The surface this nanobody covers on its target, a PepSY domain-containing protein from Bacillaceae, combines a short helical stretch bearing threonines and alanines with neighbouring strands, an acidic loop and the aspartate that ends the chain. All structures and effects on binding described here come from computational prediction, not laboratory measurement.

Target sequence: MRKNFSILMITFMLLSVIGCEKNNDESIQGIAYASLTRTEQAALSDKHGVVKKVESIPNNATIFNKNYHKDKLYSVTFNGDNPEEKIVIYIDTKTNKKVGMIGGD

Starting nanobody: QWQLVESGGGLVQAGGSLRLSCTASGFKTPIRAMAWYRQTAGNEREWVAFISRNLYTNYAKSVKGRFTISRDNAKNTVYLQMNSLKPEDTAVYYCATDEYTDDGYPSVQYWGQGTPVTVSS

Backbone model:
Amino acid sequence: MRKNFSILMITFMLLSVIGCEKNNDESIQGIAYASLTRTEQAALSDKHGVVKKVESIPNNATIFNKNYHKDKLYSVTFNGDNPEEKIVIYIDTKTNKKVGMIGGD
Amino acid sequence: QWQLVESGGGLVQAGGSLRLSCTASGFKTPIRAMAWYRQTAGNEREWVAFISRNLYTNYAKSVKGRFTISRDNAKNTVYLQMNSLKPEDTAVYYCATDEYTDDGYPSVQYWGQGTPVTVSS
Repeated sequence: MRKNFSILMITFMLLSVIGCEKNNDESIQGIAYASLTRTEQAALSDKHGVVKKVESIPNNATIFNKNYHKDKLYSVTFNGDNPEEKIVIYIDTKTNKKVGMIGGD
Repeated sequence: QWQLVESGGGLVQAGGSLRLSCTASGFKTPIRAMAWYRQTAGNEREWVAFISRNLYTNYAKSVKGRFTISRDNAKNTVYLQMNSLKPEDTAVYYCATDEYTDDGYPSVQYWGQGTPVTVSS
């Protein structure tokens, strides 16, 4: 086997590890984006959202499930061109379900 | 039976203003986000503006700074104030809303019949 092939195999392994970490955030982003309506998706300039671990859904949010797992809660922020154009989705990763939102309702 | 009824379209000269209204009635669940779209002949509907029930707003780049979306939740009515109108804004304007399942996922998208807007040079 050539050295270039061995280097490529190592590179694939490293990308797979990085991809797993990215895949967790990308999985959470994907769940959040797919939970948006056609109208909400059309309102976004970028379908990628910023994922953050959070401890609670804020009081100004719509809550779809009050019994979410606080230790598994994430926010996904989808931005428009200015701060007033953002949508925030709250995902419980124990159930992989949308449990709250800001901006879409 | 549900309805979305647009009004306020018409003919206006470039640089002028129009205010569109859309009233929702007969929906079994509270109206959530509402949006305006527009369509020119031979093209797909283009998103124009969005407003959530909590009054968060987004605009298409082509209308930002000229158009303002607002809503009156007590009346289930959304408005589009269109200022500094250009001939390129000529289209049929549609209001839209989405139904959610009980757990907050999308199920159906609803459209009005549209209100025509013509902006003459």

Numbering is sequential along each chain and follows no antibody scheme. At the outset, CDR3 lies over target S35 to E40, while CDR2 reaches target A43, E85 and I102 to D105. Each round is compared with the parent sequence, the best design up to that point.

Round 1 makes N54R in CDR2, where the asparagine only grazes target D105. With N54R in place, the binder is predicted to outperform the parent sequence, and the substitution is kept. The arginine also just grazes D105, so the contacts do not explain the gain, though attraction to this acidic region is plausible.

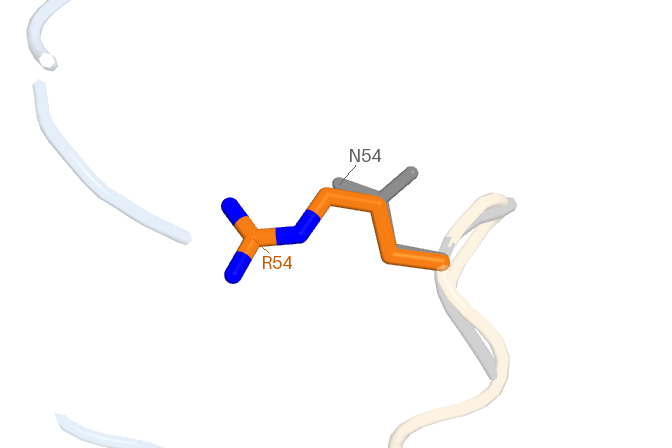
N54R, with the old binder laid onto the new pose, the old side chain gray and the new orange; target residues, blue in close-ups, are too distant to be drawn. These views use one predicted model apiece and draw its polar contacts as dashes; only those that persist from model to model count as bonds in the text.

Round 2 combines A33T in CDR1 with Y100K and G104Y in CDR3. Binder A33 brushes target G104 and D105, Y100 rests on target T37 and M101 and hydrogen-bonds to E40, and the binder's G104 backbone bonds to target K98. The thing to know about this trio is that it greatly strengthens the predicted interaction, and all three carry forward. The pose shifts: K100 bonds to the backbone of target A34 and lies along S35, L36 and T37, while binder T33 and Y104 make only glancing contact. A flexible lysine may follow this stretch better than a ring does, but its contribution is not isolated.

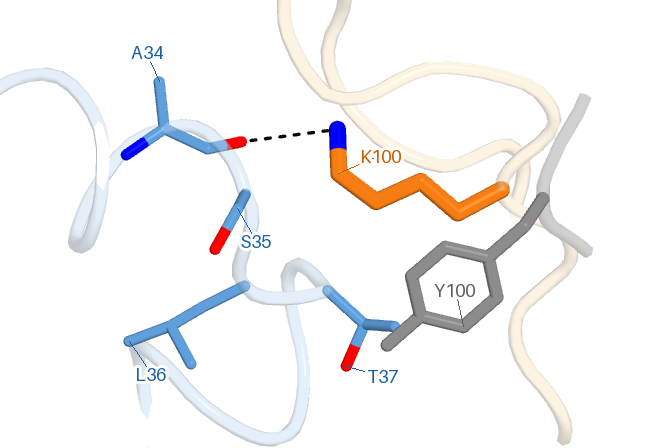
Y100K beside target A34, S35, L36 and T37, with the old binder laid onto the new pose.

Round 3 tries R53N and Y56F in CDR2 with Q109Y in CDR3. R53 bonds backbone to backbone with target D105, Y56 bonds to the target N60 backbone and covers I102 and G103, and Q109 touches target R38 and bonds to T39. Modeling suggests that, upon these substitutions, the binder loses a great deal of affinity. F56 moves toward target E85 to I87, and all three positions keep packing but give up their hydrogen bonds, which may be the shared cost.

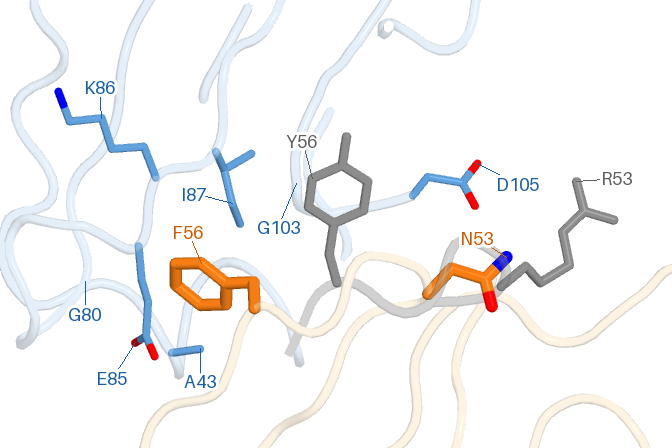
Y56F and R53N with target A43, E85, K86, I87, G103 and D105.

Round 4 makes R53S alone, at that backbone contact with target D105. Given R53S, the model expects essentially unaltered binding. Serine bonds to D105 through both backbone and side chain, so the arginine's charge looks dispensable.

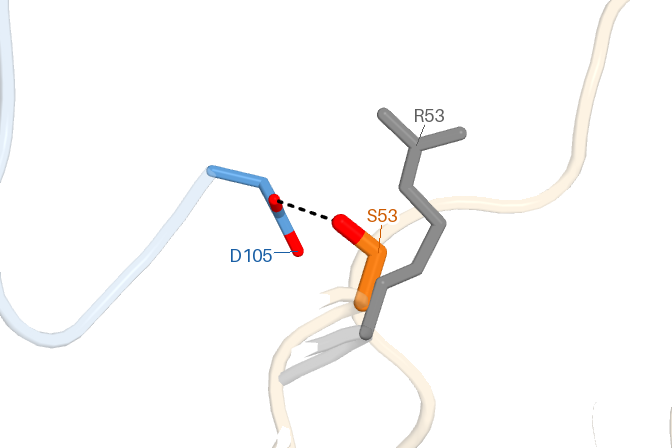
R53S beside target D105.

Round 5 makes Y104S, removing a ring that skims target A34 and N96. If the binder is given Y104S, it is expected to bind no differently. Serine finds no stable contact, suggesting that the ring contributes little.

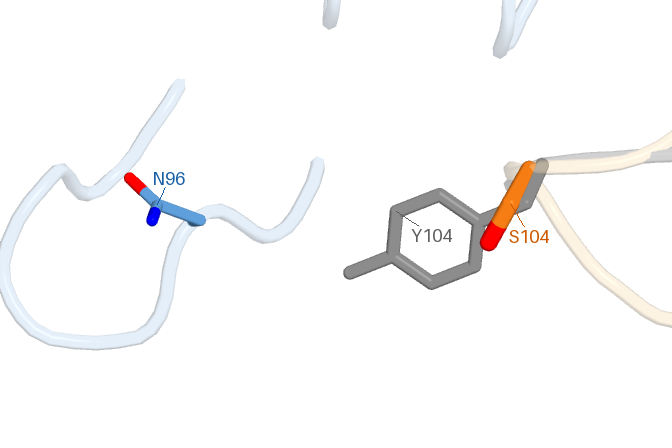
Y104S near target N96.

Round 6 makes N58L in CDR2, where the asparagine leans on target E85. With N58L in place, the binder roughly matches the parent sequence in the prediction. Leucine adds target A43 and I87, but binder K64 loses its salt bridge to target E84, perhaps offsetting the extra packing.

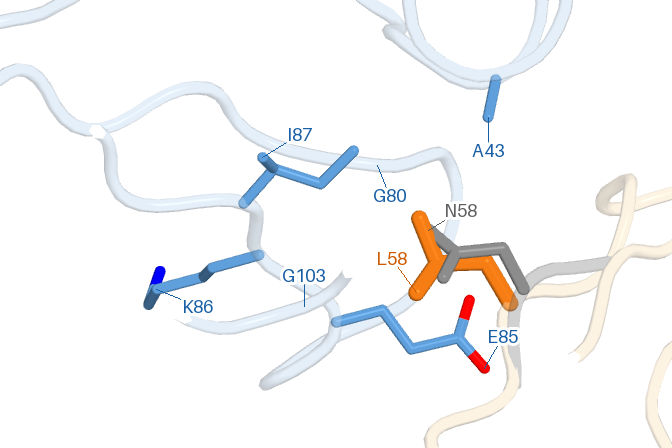
N58L among target A43, E85, K86, I87 and G103.

Round 7 makes R53H, again at the backbone bond to target D105. The thing to know about R53H is that it leaves the predicted interaction much as it was. Histidine scarcely reaches D105, so even that bond seems optional.

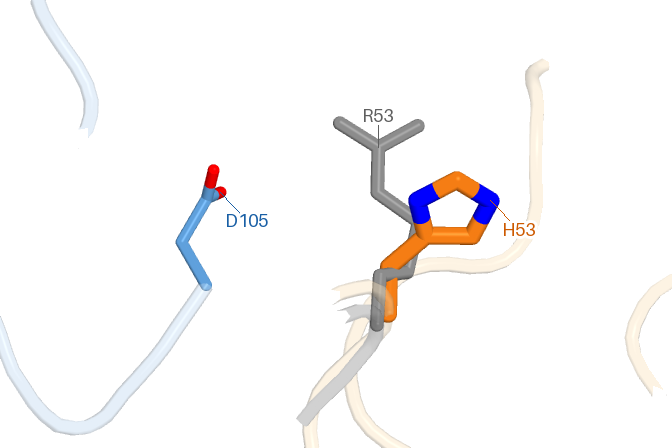
R53H beside target D105.

Round 8 combines A35S, R53N and D98S. Binder A35 in CDR1 grazes target T39, R53 bonds to target D105, and D98 in CDR3 sits against target T37 and bonds to T39. Modeling suggests a large loss of affinity. No reliable pose emerges, so there are no new contacts to explain it.

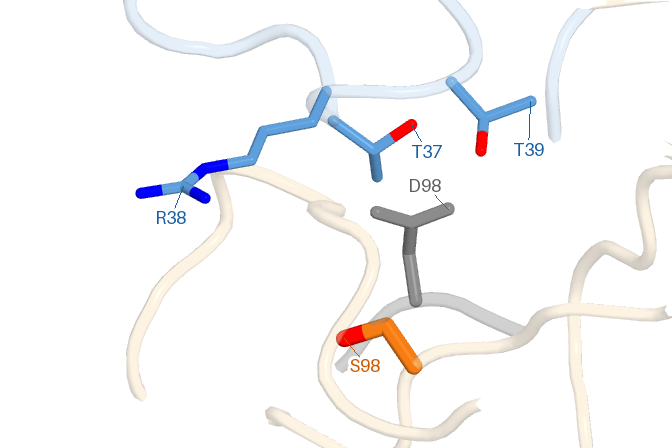
D98S near target T37, R38 and T39, with the variant laid onto the earlier design's pose.

Round 9 makes N58G, D98A and D103Y. N58 touches target E85, D98 holds target T37 and T39, and D103 in CDR3 bonds to the backbones of target S35 and K98. Given these substitutions, the model expects sharply diminished binding. Again the pose is uncertain. Replacement of D98 is common to this round and the previous one, which makes it a suspect.

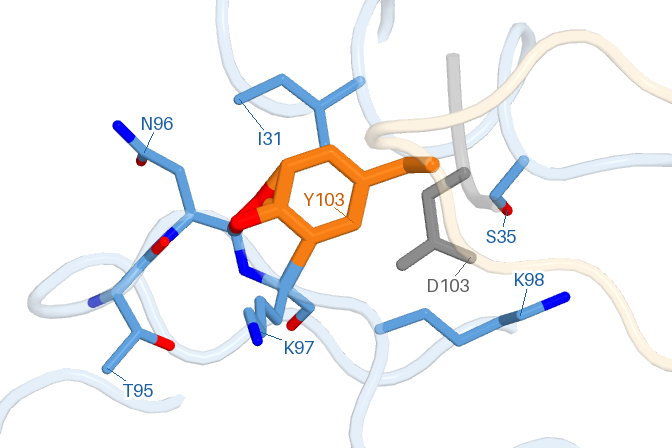
D103Y with target I31, S35, N96, K97 and K98.

Round 10 makes Y56R, replacing the ring that covers target I102 and G103 and bonds to the N60 backbone. If the binder is given Y56R, it is predicted to bind worse. Arginine retains only G103, so the flat ring and its hydroxyl probably suit this patch better than a flexible, charged chain.

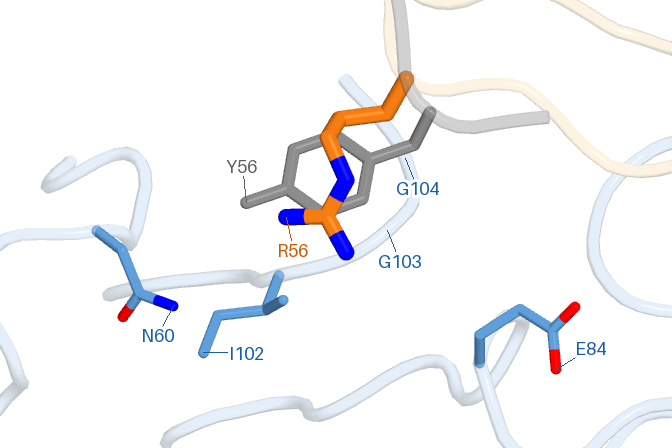
Y56R with target N60, E84, I102, G103 and G104.

Round 11 brings K28I, S52T and E99L, one in each CDR. Only S52 has a persistent contact, with target G104. With all three in place, the modelled binder is about level with the parent sequence. T52 adds target D105, while I28 and L99 still engage nothing, which probably leaves their hydrophobic surface unused.

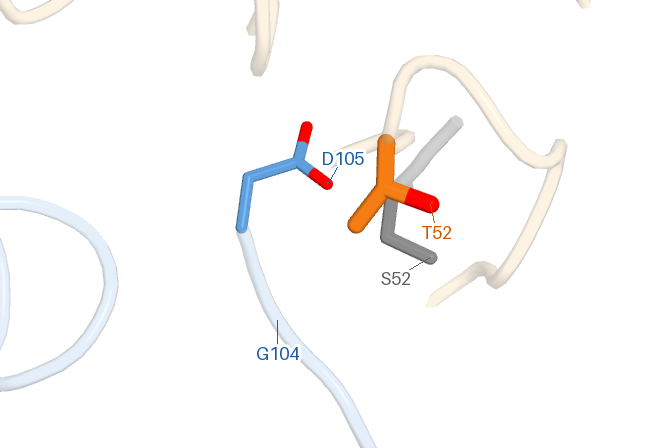
S52T beside target G104 and D105.

Round 12 makes D103Y alone, where the aspartate bonds to target S35 and K98. The thing to know here is that the computed interaction hardly changes. Tyrosine loses the S35 bond, keeps the K98 bond and packs against target I31, S35 and K97, apparently an even trade. This points toward N58G, D98A or the combination as the trouble in round 9.

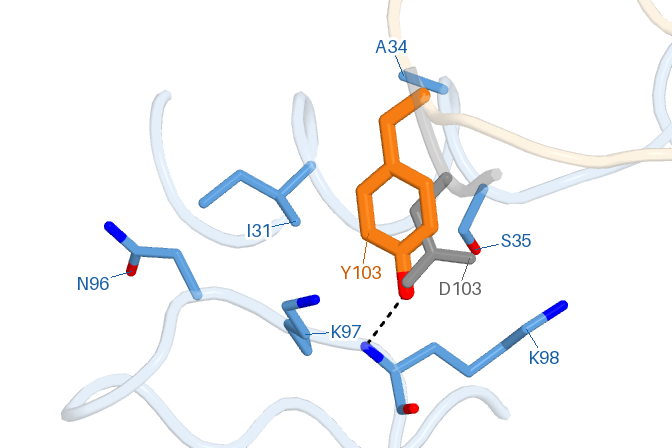
D103Y among target I31, A34, S35, K97 and K98.

Round 13 makes R54T, where the arginine now brushes target N60 to T62 and D105. Modeling suggests that, upon R54T, the binder retains its affinity. Threonine bonds to D105 through its backbone, so a positive charge here does not appear essential in this pose.

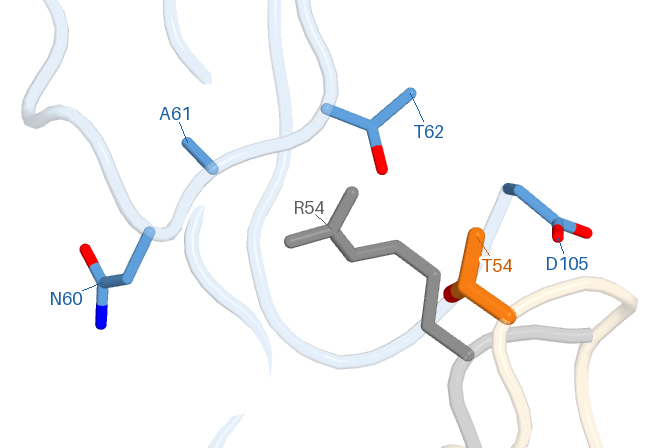
R54T with target N60, A61, T62 and D105.

Round 14 makes D98Q alone, at the contact with target T37 and T39. Given D98Q, the model expects much weaker binding. Glutamine bonds to T37 instead of T39, and binder K100 loses its hold on target A34 and S35. The short carboxylate probably both fits T39 and helps seat the neighbouring part of CDR3, which would also fit the losses in the serine and alanine variants.

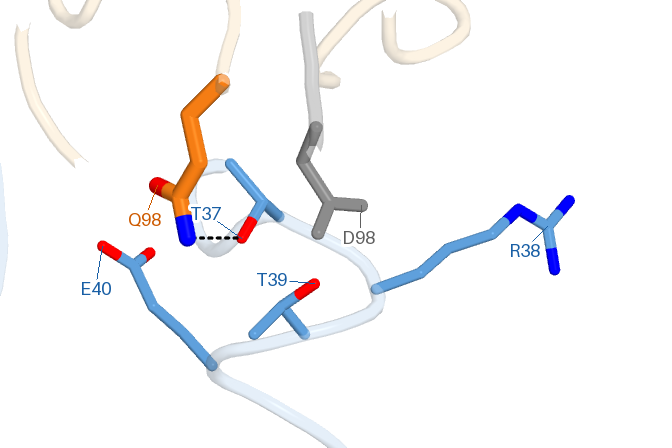
D98Q against target T37, R38, T39 and E40.

Round 15 combines S52N, D98K and S107R. S52 touches target G104, D98 holds target T37 and T39, and S107 in CDR3 nestles against target T37 and hydrogen-bonds with R38. If the binder is given this set, it is expected to bind far worse. The model settles on no trustworthy pose. Losing D98 may be enough, though long cations beside target R38 could add crowding and repulsion.

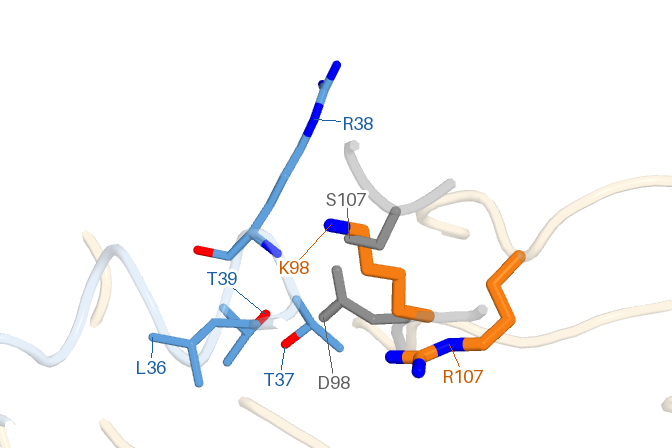
S107R and D98K near target L36 to T39, with the variant laid onto the earlier design's pose.

Round 16 makes Y59R in CDR2, where the binder's backbone bonds to target E85. With Y59R in place, the binder is predicted to match the parent sequence. The bond survives, presumably because it needs no particular side chain.

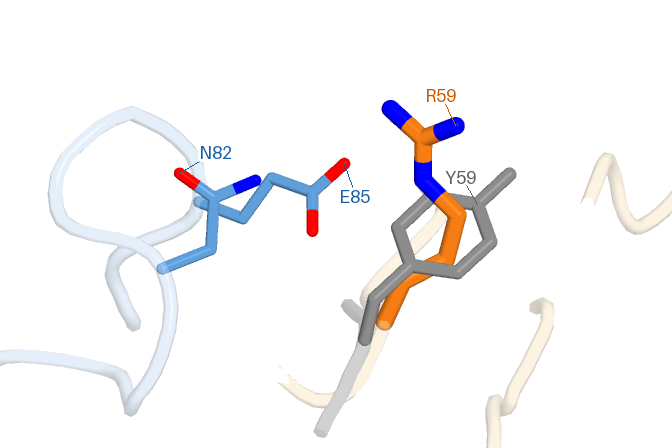
Y59R with target N82 and E85.

Round 17 makes T57H, N58R and K100Y. T57 grazes target E85, N58 rests on it, and K100 runs along target A34 to T37. The thing to know about this set is that it severely weakens the predicted interaction. H57 has no lasting contact, R58 bonds to the backbones of target E85 and K86, and Y100 keeps only target T37. Losing the lysine's contacts is a plausible cause, consistent with round 2, but the other substitutions may share responsibility.

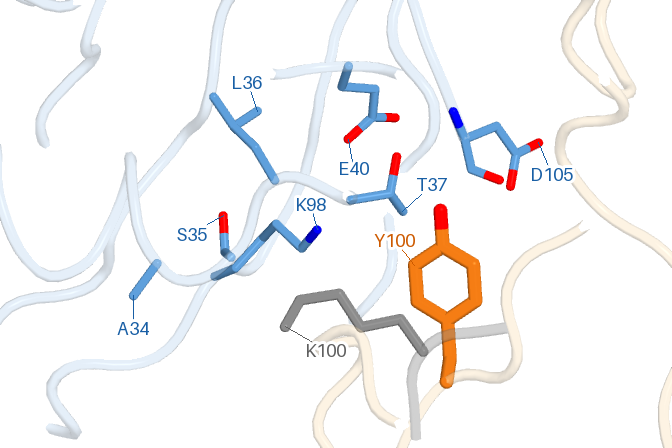
K100Y with target A34 to T37, E40, K98 and D105.

Round 18 combines Y59R, Y104D and S107T. Y59 bonds to target E85, Y104 skims target A34 and N96, and S107 engages target T37 and R38. Modeling suggests that the binder keeps about the same affinity. R59 adds a salt bridge to target E85 as binder K64 loses its own, and D104 makes no stable contact. T107 still bonds to the target R38 backbone, suggesting that either small hydroxyl side chain serves.

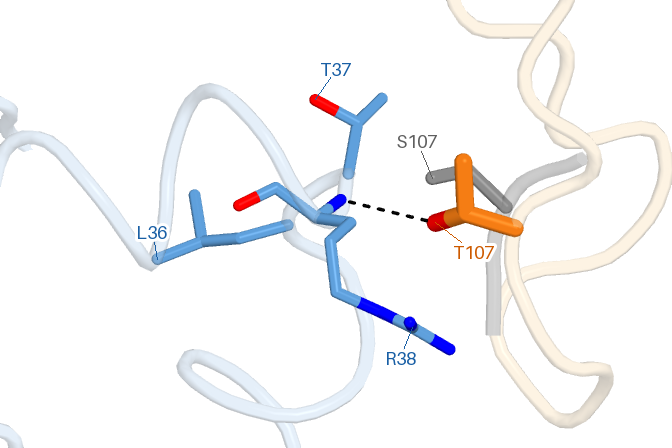
S107T beside target L36, T37 and R38.

Round 19 makes N58F, replacing the asparagine that leans on target E85; the parent sequence is still that of round 2. Given N58F, the model expects improved binding, and the substitution is kept. The ring spans target A43, E85, K86, I87 and G103, while binder R54 gains a salt bridge to target D105. Leucine reaches only part of this patch and brings no gain, so the breadth of the ring probably matters beyond hydrophobicity alone.

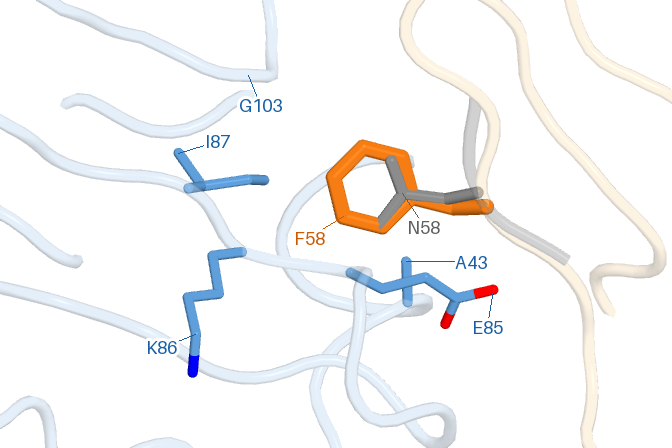
N58F among target A43, E85, K86, I87 and G103.

The best design overall carries A33T, N54R, N58F, Y100K and G104Y. It is predicted to bind far better than the starting nanobody, with a confidently modelled interface.

Final sequence: QWQLVESGGGLVQAGGSLRLSCTASGFKTPIRTMAWYRQTAGNEREWVAFISRRLYTFYAKSVKGRFTISRDNAKNTVYLQMNSLKPEDTAVYYCATDEKTDDYYPSVQYWGQGTPVTVSS

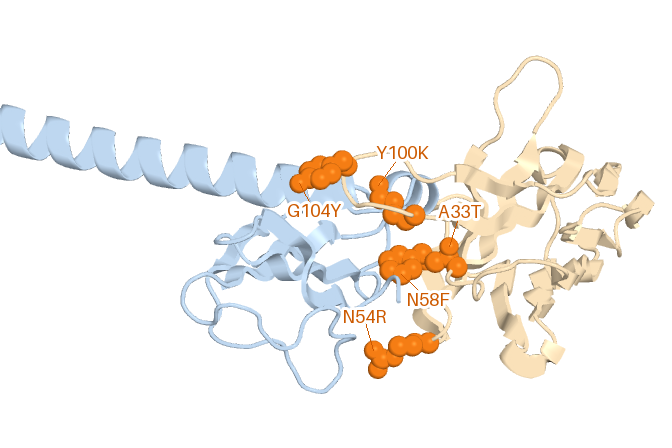
The final complex, with the target pale blue, the binder pale orange and side chains that differ from the start as orange spheres.

The predictions favor a binder whose CDR3 follows target A34 to T39 with closely fitted polar contacts. The clearest requirement is aspartate at binder position 98. Lysine at 100, serine or threonine at 107 and glutamine at 109 accompany it, although the evidence for these comes from combined substitutions. In CDR2 they favor aromatic rings, with tyrosine at 56 over target I102 and G103 and phenylalanine at 58 between target A43 and the K86 to I87 strand. Binder W47 and F50 cover the adjacent helix but are never varied.

Binder positions 53, 54, 59, 103 and 104 accept the single substitutions tried in the round 2 design with little predicted effect, though asparagine at 53 appears only in combinations that fare badly. The predictions argue against replacing D98 or exchanging the ring at 56 for arginine, and they counsel caution in trading fitted hydrogen bonds for bulk along the target's helical stretch.